Side chain changes in a minibinder against molybdopterin adenylyltransferase

The target was bacterial molybdopterin adenylyltransferase, an enzyme of molybdenum cofactor synthesis. Its site comprised a loop and neighbouring helices, where alanines and prolines lay among charged side chains.

Target sequence: MTGAARVAVLTVSDRSFRGERADASGPAVADAARRLLDAEVVELRVVPDERDDIEWNLRRLADTGTADIVLTTGGTGLGPRDVTPQATAAVLDYEVPGLAEAMRASSRAVFAAADLSRQIAGVRSRTLIVNLPGSPRGAVECLEVVAPALPHAVATLRGEEGHPARARGSREREET

Starting binder, 75 residues: MKYRLYIRYPDEDEYTEIGEADDFVDAYEEAEEEIERVREQGKSAWFMIKDGNFRPIWAVDSDGIAPVNLYDDER

This is the structural model for those sequences.
Amino acid sequence: MTGAARVAVLTVSDRSFRGERADASGPAVADAARRLLDAEVVELRVVPDERDDIEWNLRRLADTGTADIVLTTGGTGLGPRDVTPQATAAVLDYEVPGLAEAMRASSRAVFAAADLSRQIAGVRSRTLIVNLPGSPRGAVECLEVVAPALPHAVATLRGEEGHPARARGSREREET
Amino acid sequence: MKYRLYIRYPDEDEYTEIGEADDFVDAYEEAEEEIERVREQGKSAWFMIKDGNFRPIWAVDSDGIAPVNLYDDER
């Protein structure tokens, strides 16, 4: 039994999917999720830059209740094969725009081209989906920016909201 | 947990540890620097990162190509 956030990591990369490049972004994001969120990483997978493959995996991870959080890495730029945001938007019930805003604002402090990222974040069912950049360092830095908000988001989506320290409020129910 | 970076040249039987880091991305960036150094020397080598349980979690040759069947014994 774990109360830890369950995280799935999807690397979106044609080259990594075809074995032409070793995926470093997936392992970097998985490592960061374990450190920053005390997360259980339940899946680490590489998918091609294809809308159908991305959408299918996002729907699967959300609709089966496999993950509380899905972190994607790659496919957020302006290239013709960069379709992760479009695939993500197609499966979301609603967006959580503040997460993407925070990541872009933080990245802009380092380089102005950060404003060209099309990354989004949002909710499907009870799963939070967050697009991260494709580079290992960029993905980890973006996750660091949003990580402080993610435990509360997971608790809310699980129906555990209402207390800053959820373990503190159960004492008076023991006598009923 | 520590990540450990290893190198093996084609004429060697074993990997040699050449670095370590507390997070994966730091070990990865060190690997990228070492890959460039080996390529500038006109050499070939294999690189591997192991996690804190000594499990291989990333490997490439000096051209940046992933080994096929990292977990299979091909001999």
């Amino acid at each position: 039994m774990t109360g830890a956030a369950r995280v799935a990591v999807l690397t979106v990369s044609d080259r990594s999917f075809r074995g032409e490049r070793a995926d470093a972004s997936g392992p970097a994001v998985a490592d960061a999720a374990r450190r920053l969120l005390d997360a259980e990483v339940v899946e680490l997978r590489v998918v091609p830059d294809e809308r159908d493959d991305i959408e299918w995996n996002l729907r699967r991870l959300a609709d089966t209740g496999t993950a509380d959080i899905v972190l994607t890495t790659g496919g957020t730029g302006l290239g013709p094969r960069d379709v992760t945001p479009q695939a993500t938007a197609a499966v979301l019930d609603y967006e959580v725009p503040g997460l993407a805003e925070a990541m872009r604002a933080s990245s802009r402090a380092v380089f102005a081209a950060a404003d060209l990222s099309r990354q989004i974040a949002g909710v499907r069912s009870r799963t939070l989906i967050v697009n991260l950049p494709g580079s290992p360092r960029g993905a980890v830095e973006c996750l660091e920016v949003v990580a402080p908000a993610l435990p509360h988001a997971v608790a809310t989506l699980r129906g555990e909201e209402g207390h800053p320290a959820r373990a503190r409020g159960s004492r008076e129910r023991e006598e009923t | 947990m520590k990540y450990r970076l290893y190198i093996r040249y084609p004429d060697e039987d074993e990997y040699t540890e050449i670095g370590e880091a507390d997070d994966f991305v730091d070990a990865y960036e060190e690997a990228e620097e070492e890959i460039e150094r080996v390529r500038e020397q006109g050499k070939s080598a294999w690189f591997m990162i192991k996690d804190g349980n000594f499990r291989p979690i990333w490997a490439v040759d000096s051209d940046g190509i992933a080994p096929v069947n990292l977990y299979d014994d091909e001999r």

All structures and binding effects described here were predicted by computer, not measured.

Initially, the binder's first helix set Phe24, Val25 and Tyr28 against the target's helices, while Trp58, Val60 and Ala66 met target Ala22. Acidic binder residues paired with target Arg35 and Arg137. Each mutant was made from the running best, beginning with this design.

The Phe24Tyr, Glu29Asp and Ile57Ala mutant, modelled with the target, was seemingly a far weaker binder. Phe24 had packed against target Ala24, Pro27, Ala28 and Asp31, Glu29 had paired with target Arg137, and Ile57 had grazed target Pro27. The mutant could not be placed reliably; a buried hydroxyl or a shorter acid may have fitted poorly.

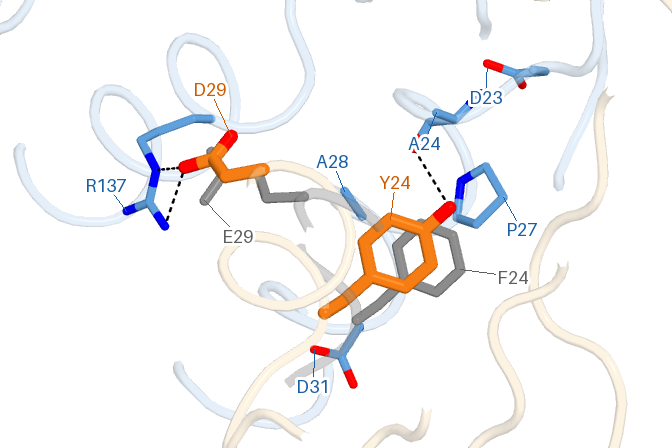
Phe24Tyr and Glu29Asp near target Ala24, Pro27, Asp31 and Arg137, with old side chains gray, new ones orange and target residues blue. In every panel, a dashed line is a polar contact in that particular model; the text follows the consensus of the predictions, so the two can differ.

The binder carrying Phe24Lys, Glu29Asp and Ile57Tyr was predicted to fall far short of the running best. No dependable binding arrangement emerged. Lysine would bring charge to the largely nonpolar patch under Phe24, though its effect was not isolated.

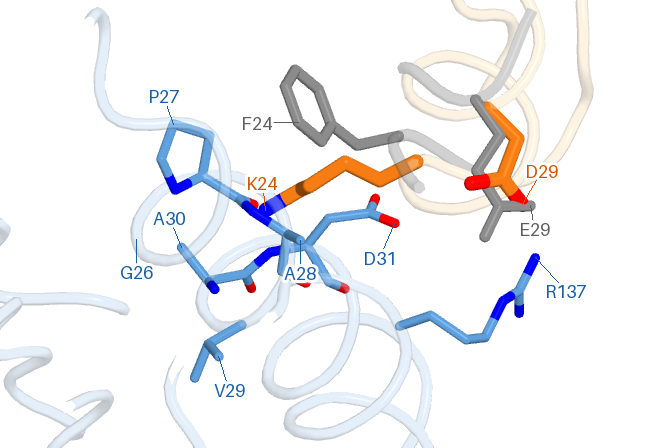
Phe24Lys and Glu29Asp, overlaid on the earlier pose, near target Pro27, Ala28, Asp31 and Arg137.

Against the running best, Tyr3Met, Glu29Arg and Ile57Leu were together computed to be far worse. The binder's placement was uncertain. Methionine lacks the hydroxyl that lets Tyr3 hydrogen-bond to target Asp31, and Arg29 might have repelled target Arg137.

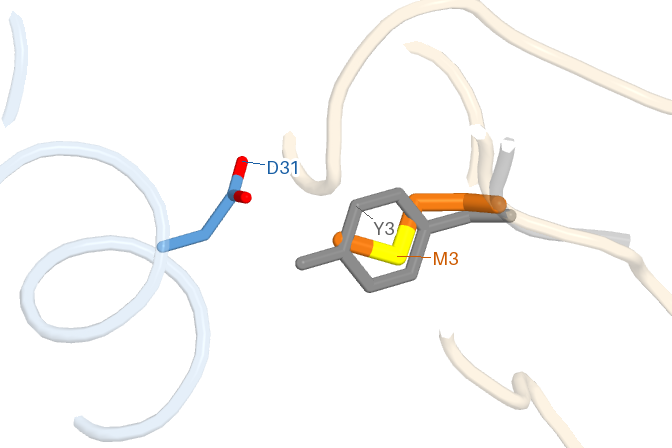
Tyr3Met beside target Asp31.

The Asp23Ser and Ala59Leu mutant was expected to bind about as avidly as the running best. Serine gave up a loop salt bridge to target Arg35, while position 59 still only brushed target Ala22. New packing of binder Tyr71 against target Pro27 and Leu44 may have compensated. The starting design stayed.

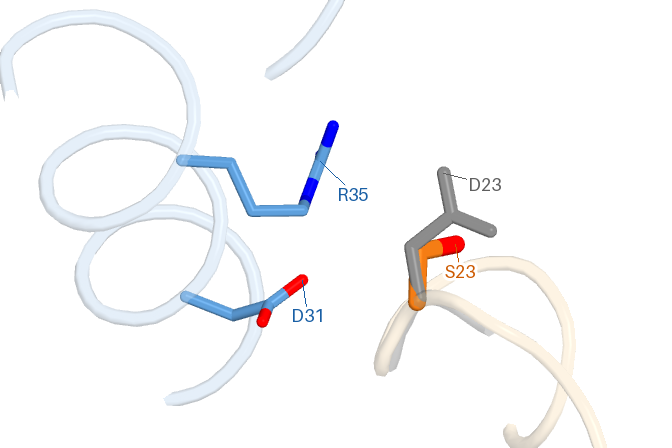
Asp23Ser near target Asp31 and Arg35.

Modelled in the complex, the Asp23Glu and Ile57Val mutant appeared to bind more strongly, and became the running best. Glu23 kept the salt bridge to target Arg35, despite approaching the like charge of target Glu144, and Val57 still skimmed target Pro27. The longer acid may have paired more comfortably, but the contacts showed no clear cause.

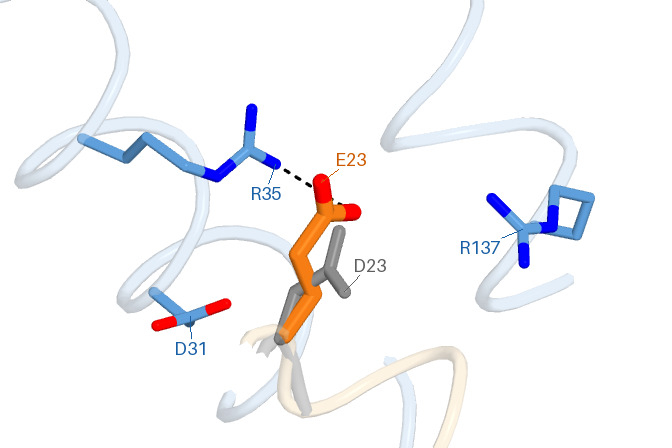
Asp23Glu with target Asp31, Arg35 and Arg137.

With Phe24Met, Glu29Trp and Trp58Ile, the binder was predicted to underperform the running best by a wide margin. It found no convincing position on the target. Losing the charge at 29 could have hurt, as could losing the rings of Phe24 and Trp58, the latter having covered target Ala22 and Ala24.

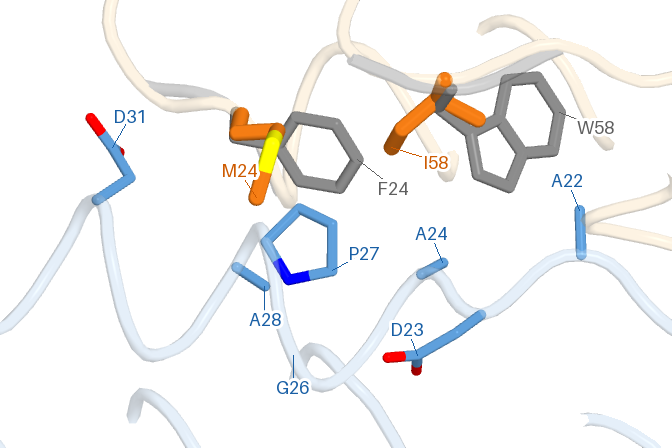
Phe24Met and Trp58Ile, overlaid on the earlier pose, near target Ala22, Ala24, Pro27 and Asp31.

The combination of Tyr3His, Val57Phe and Ala66Asp came out far worse in the predictions. His3 kept the hydrogen bond to target Asp31 but lost the packing, while Phe57 gained packing against target Pro27. Asp66 still lay against target Ala22, where a methyl group would offer its charge little in exchange for lost water.

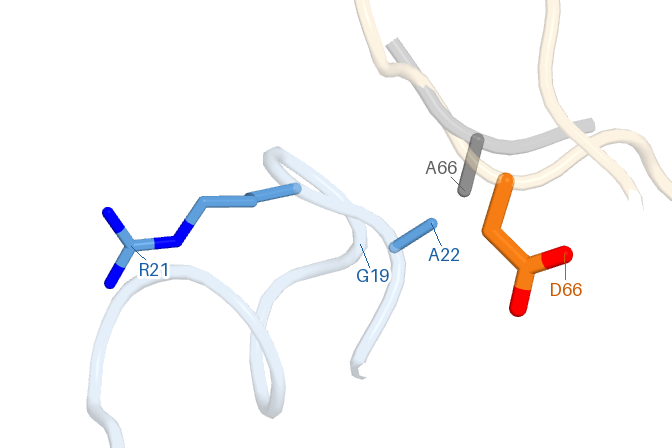
Ala66Asp beside target Gly19, Arg21 and Ala22.

The Tyr28Phe, Ile65Arg and Val68Gln mutant was expected to bind more avidly, and was carried forward. Phe28 packed against target Ala24 and Pro136 as tyrosine had, suggesting the hydroxyl was dispensable. In a binder loop, Arg65 settled against target Glu20, which isoleucine had scarcely reached, so opposite charges may have helped. Position 68 remained without lasting contact.

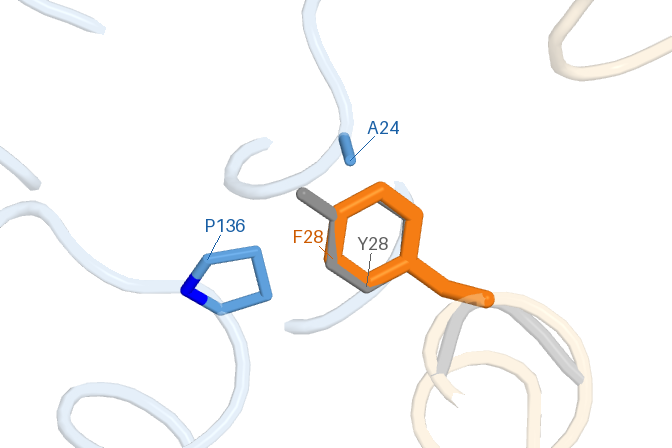
Tyr28Phe beside target Ala24 and Pro136.

The Arg55Ile and Glu74Tyr mutant seemed little different as a binder when modelled, and was not kept. Position 55 stayed off the interface. Tyr74, in the second helix, gained packing against target Leu44, and binder Tyr71 hydrogen-bonded to the backbone of target Asp23, yet these additions brought no evident benefit.

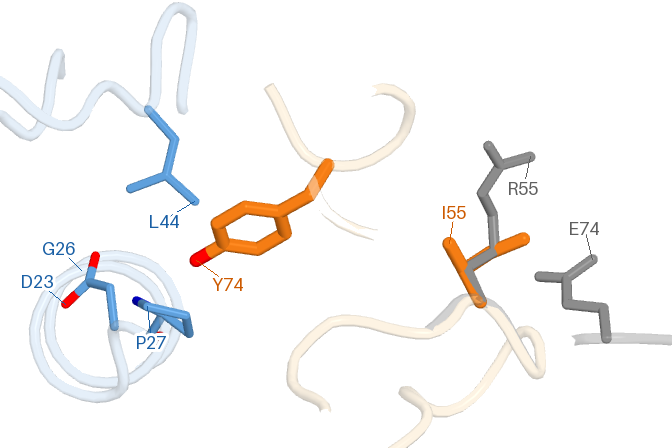
Glu74Tyr and Arg55Ile, with the old binder overlaid on the new pose, and target Asp23, Pro27 and Leu44.

The binder carrying Trp46Tyr, Val60Ala and Asp72Glu was predicted to outperform the running best, and replaced it. Val60, on the fourth strand, by then only grazed target Ala22, as did the alanine. Positions 46 and 72 had no consistent target contact before or after, leaving the gain unexplained.

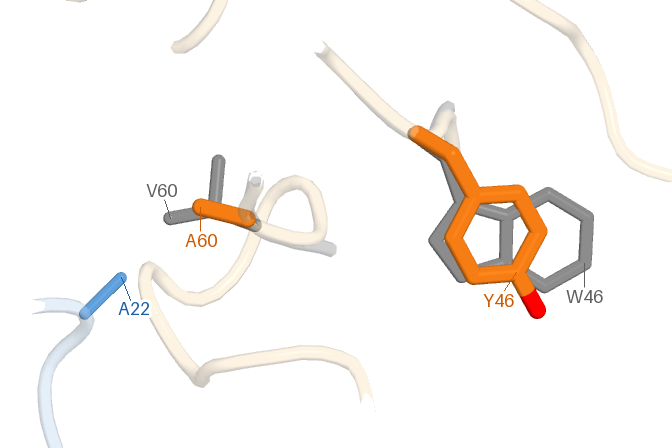
Val60Ala and Trp46Tyr with target Ala22.

Compared with that design, the Phe24Met, Asp26Asn and Glu29Leu mutant was computed to be worse. Met24 retained the backbone hydrogen bond to target Asp31 and most packing, but lost target Ala24. The salt bridges to target Arg137 gave way to a hydrogen bond from Asn26 and a glancing touch from Leu29, probably poorer partners for a positive charge.

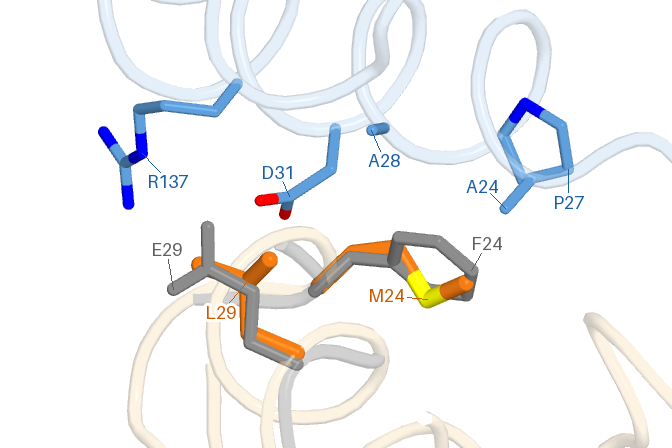
Phe24Met and Glu29Leu near target Ala24, Pro27, Asp31 and Arg137.

The Tyr15Phe, Asp22Glu and Asp73Lys mutant was expected to bind much as the running best did, and was set aside. Neither the old nor the new side chains steadily engaged the target.

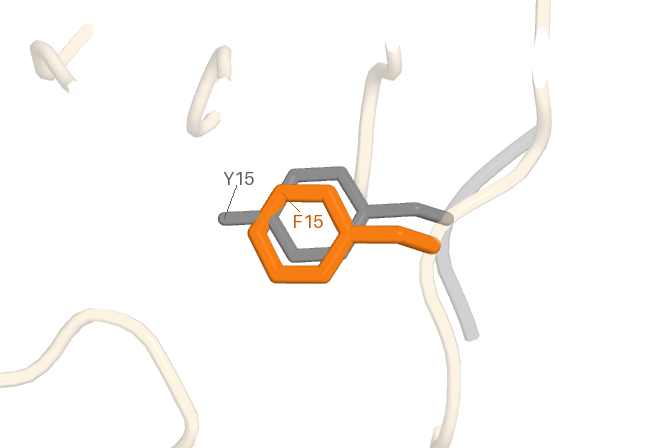
Tyr15Phe, with no target residue close enough to draw.

Modelled with the target, the Glu20Ser and Lys43Glu mutant seemed about equally strong, so the running best stood. Both substitutions altered charge, but at strand and loop positions outside the interface.

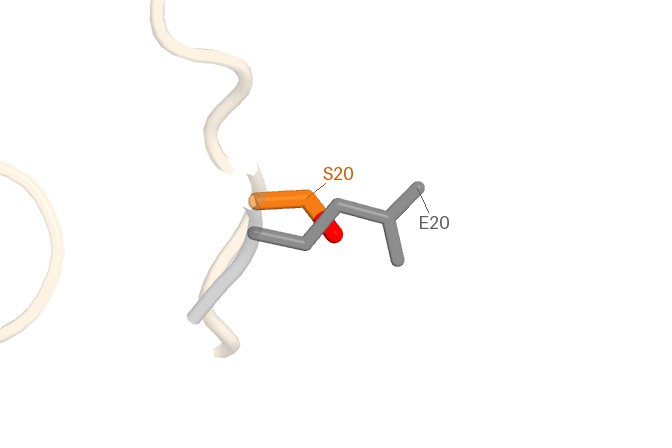
Glu20Ser, with no target residue within drawing range.

With Ala66Phe and Arg75Lys, the binder was predicted to trail the running best badly. Ala66 had nestled against target Ala22, whereas phenylalanine only brushed target Gly19 and Ala22. Position 75 held no stable contact either way, so a ring too bulky for this spot was the likelier cause.

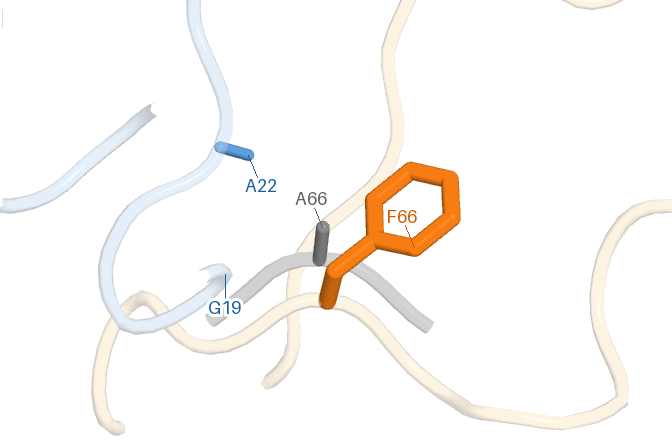
Ala66Phe beside target Gly19 and Ala22.

Relative to the running best, the Asp26Leu, Glu29Met and Arg65Gln mutant was computed to be far worse. Leu26 lost touch with target Arg137, and Met29 packed against it without a salt bridge. Gln65 only skimmed target Glu20 and Ala22. Removing complementary charges plausibly explained the drop.

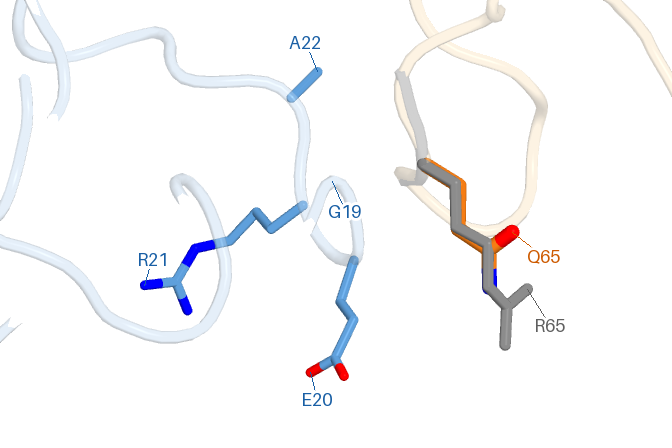
Arg65Gln near target Glu20, Arg21 and Ala22.

The Phe28Val, Trp58Asn and Ala66Phe mutant was expected to bind far less avidly. No trustworthy complex emerged. Phe28 and Trp58 had both covered target Ala24, which smaller side chains might leave exposed, and Phe66 may again have crowded the target's loop.

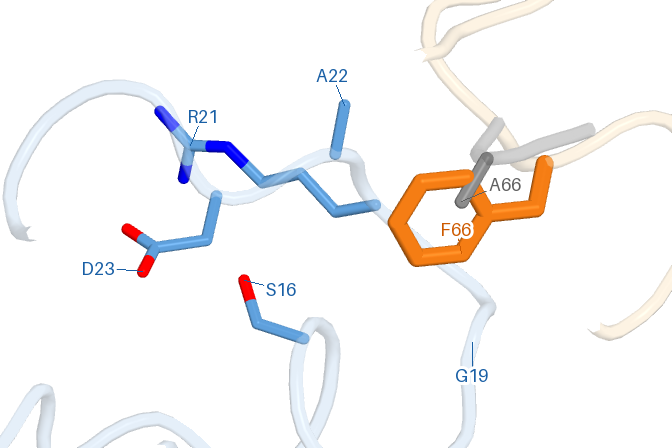
Ala66Phe near target Gly19, Arg21 and Ala22.

In the modelling, the Phe24Ala, Val25Glu and Trp58Ser mutant appeared a far weaker binder. Its position on the target was unresolved. Besides stripping away aromatic surface, it put a charge where Val25 had packed against target Pro136, Arg137 and Val140; any of these changes could have contributed.

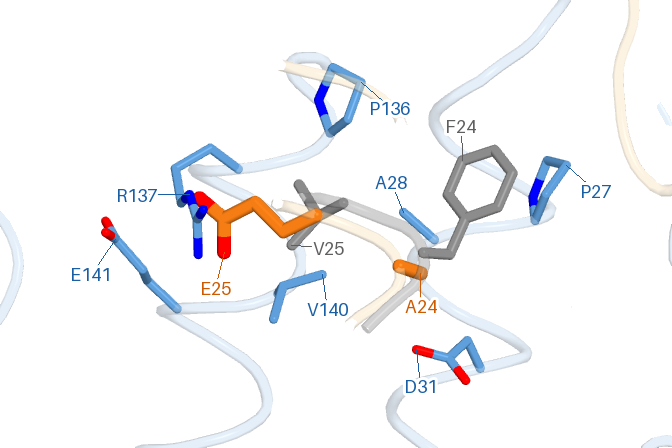
Phe24Ala and Val25Glu, overlaid on the earlier pose, near target Pro27, Pro136, Arg137 and Val140.

The binder carrying Asp22Glu and Asp73Lys was predicted to roughly match the running best, and was not adopted. As when Tyr15Phe accompanied them, neither residue made persistent contact with the target.

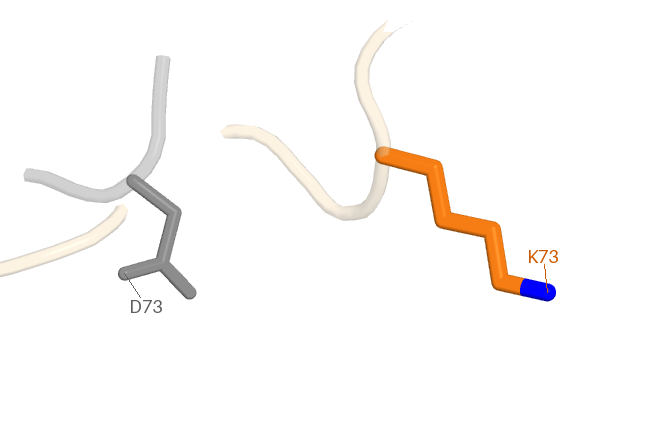
Asp73Lys, with the old binder overlaid on the new pose and no target residue near enough to draw.

The best design overall combined Asp23Glu, Tyr28Phe, Trp46Tyr, Ile57Val, Val60Ala, Ile65Arg, Val68Gln and Asp72Glu, and was predicted to bind far better than the start. Its confidently modelled interface also included a hydrogen bond between the backbones of binder Gly64 and target Ala22.

Final sequence: MKYRLYIRYPDEDEYTEIGEADEFVDAFEEAEEEIERVREQGKSAYFMIKDGNFRPVWAADSDGRAPQNLYEDER

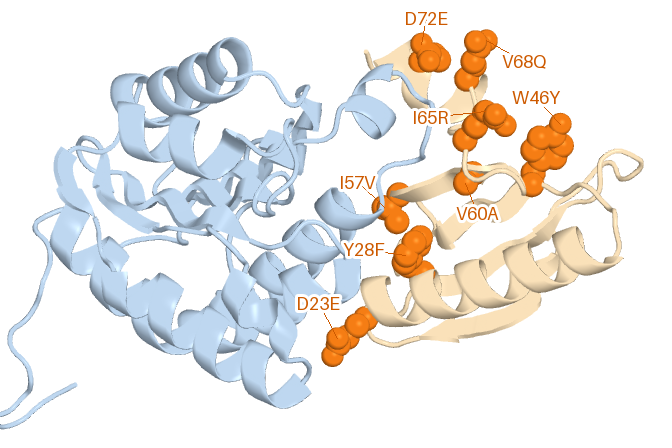
The final complex, with the target pale blue, the binder pale orange and side chains that differ from the start as orange spheres.

The predictions favored a nonpolar binder face over the target's alanines and prolines: aromatic rings at 24, 28 and 58, with valine at 25. Around it, they favored acids at 26 and 29 for target Arg137, arginine at 65 for target Glu20, and tyrosine at 3 for target Asp31. Glutamate at 23 suited target Arg35, although a mutant lacking that salt bridge held level. Beside target Ala22, small alanine was preferred at 66.

They argued against bulk or negative charge at binder position 66, smaller or charged replacements for the central rings, and removing the acids facing target Arg137, while charge changes away from the interface generally mattered little. Because substitutions always came in groups, each of these preferences remained an inference.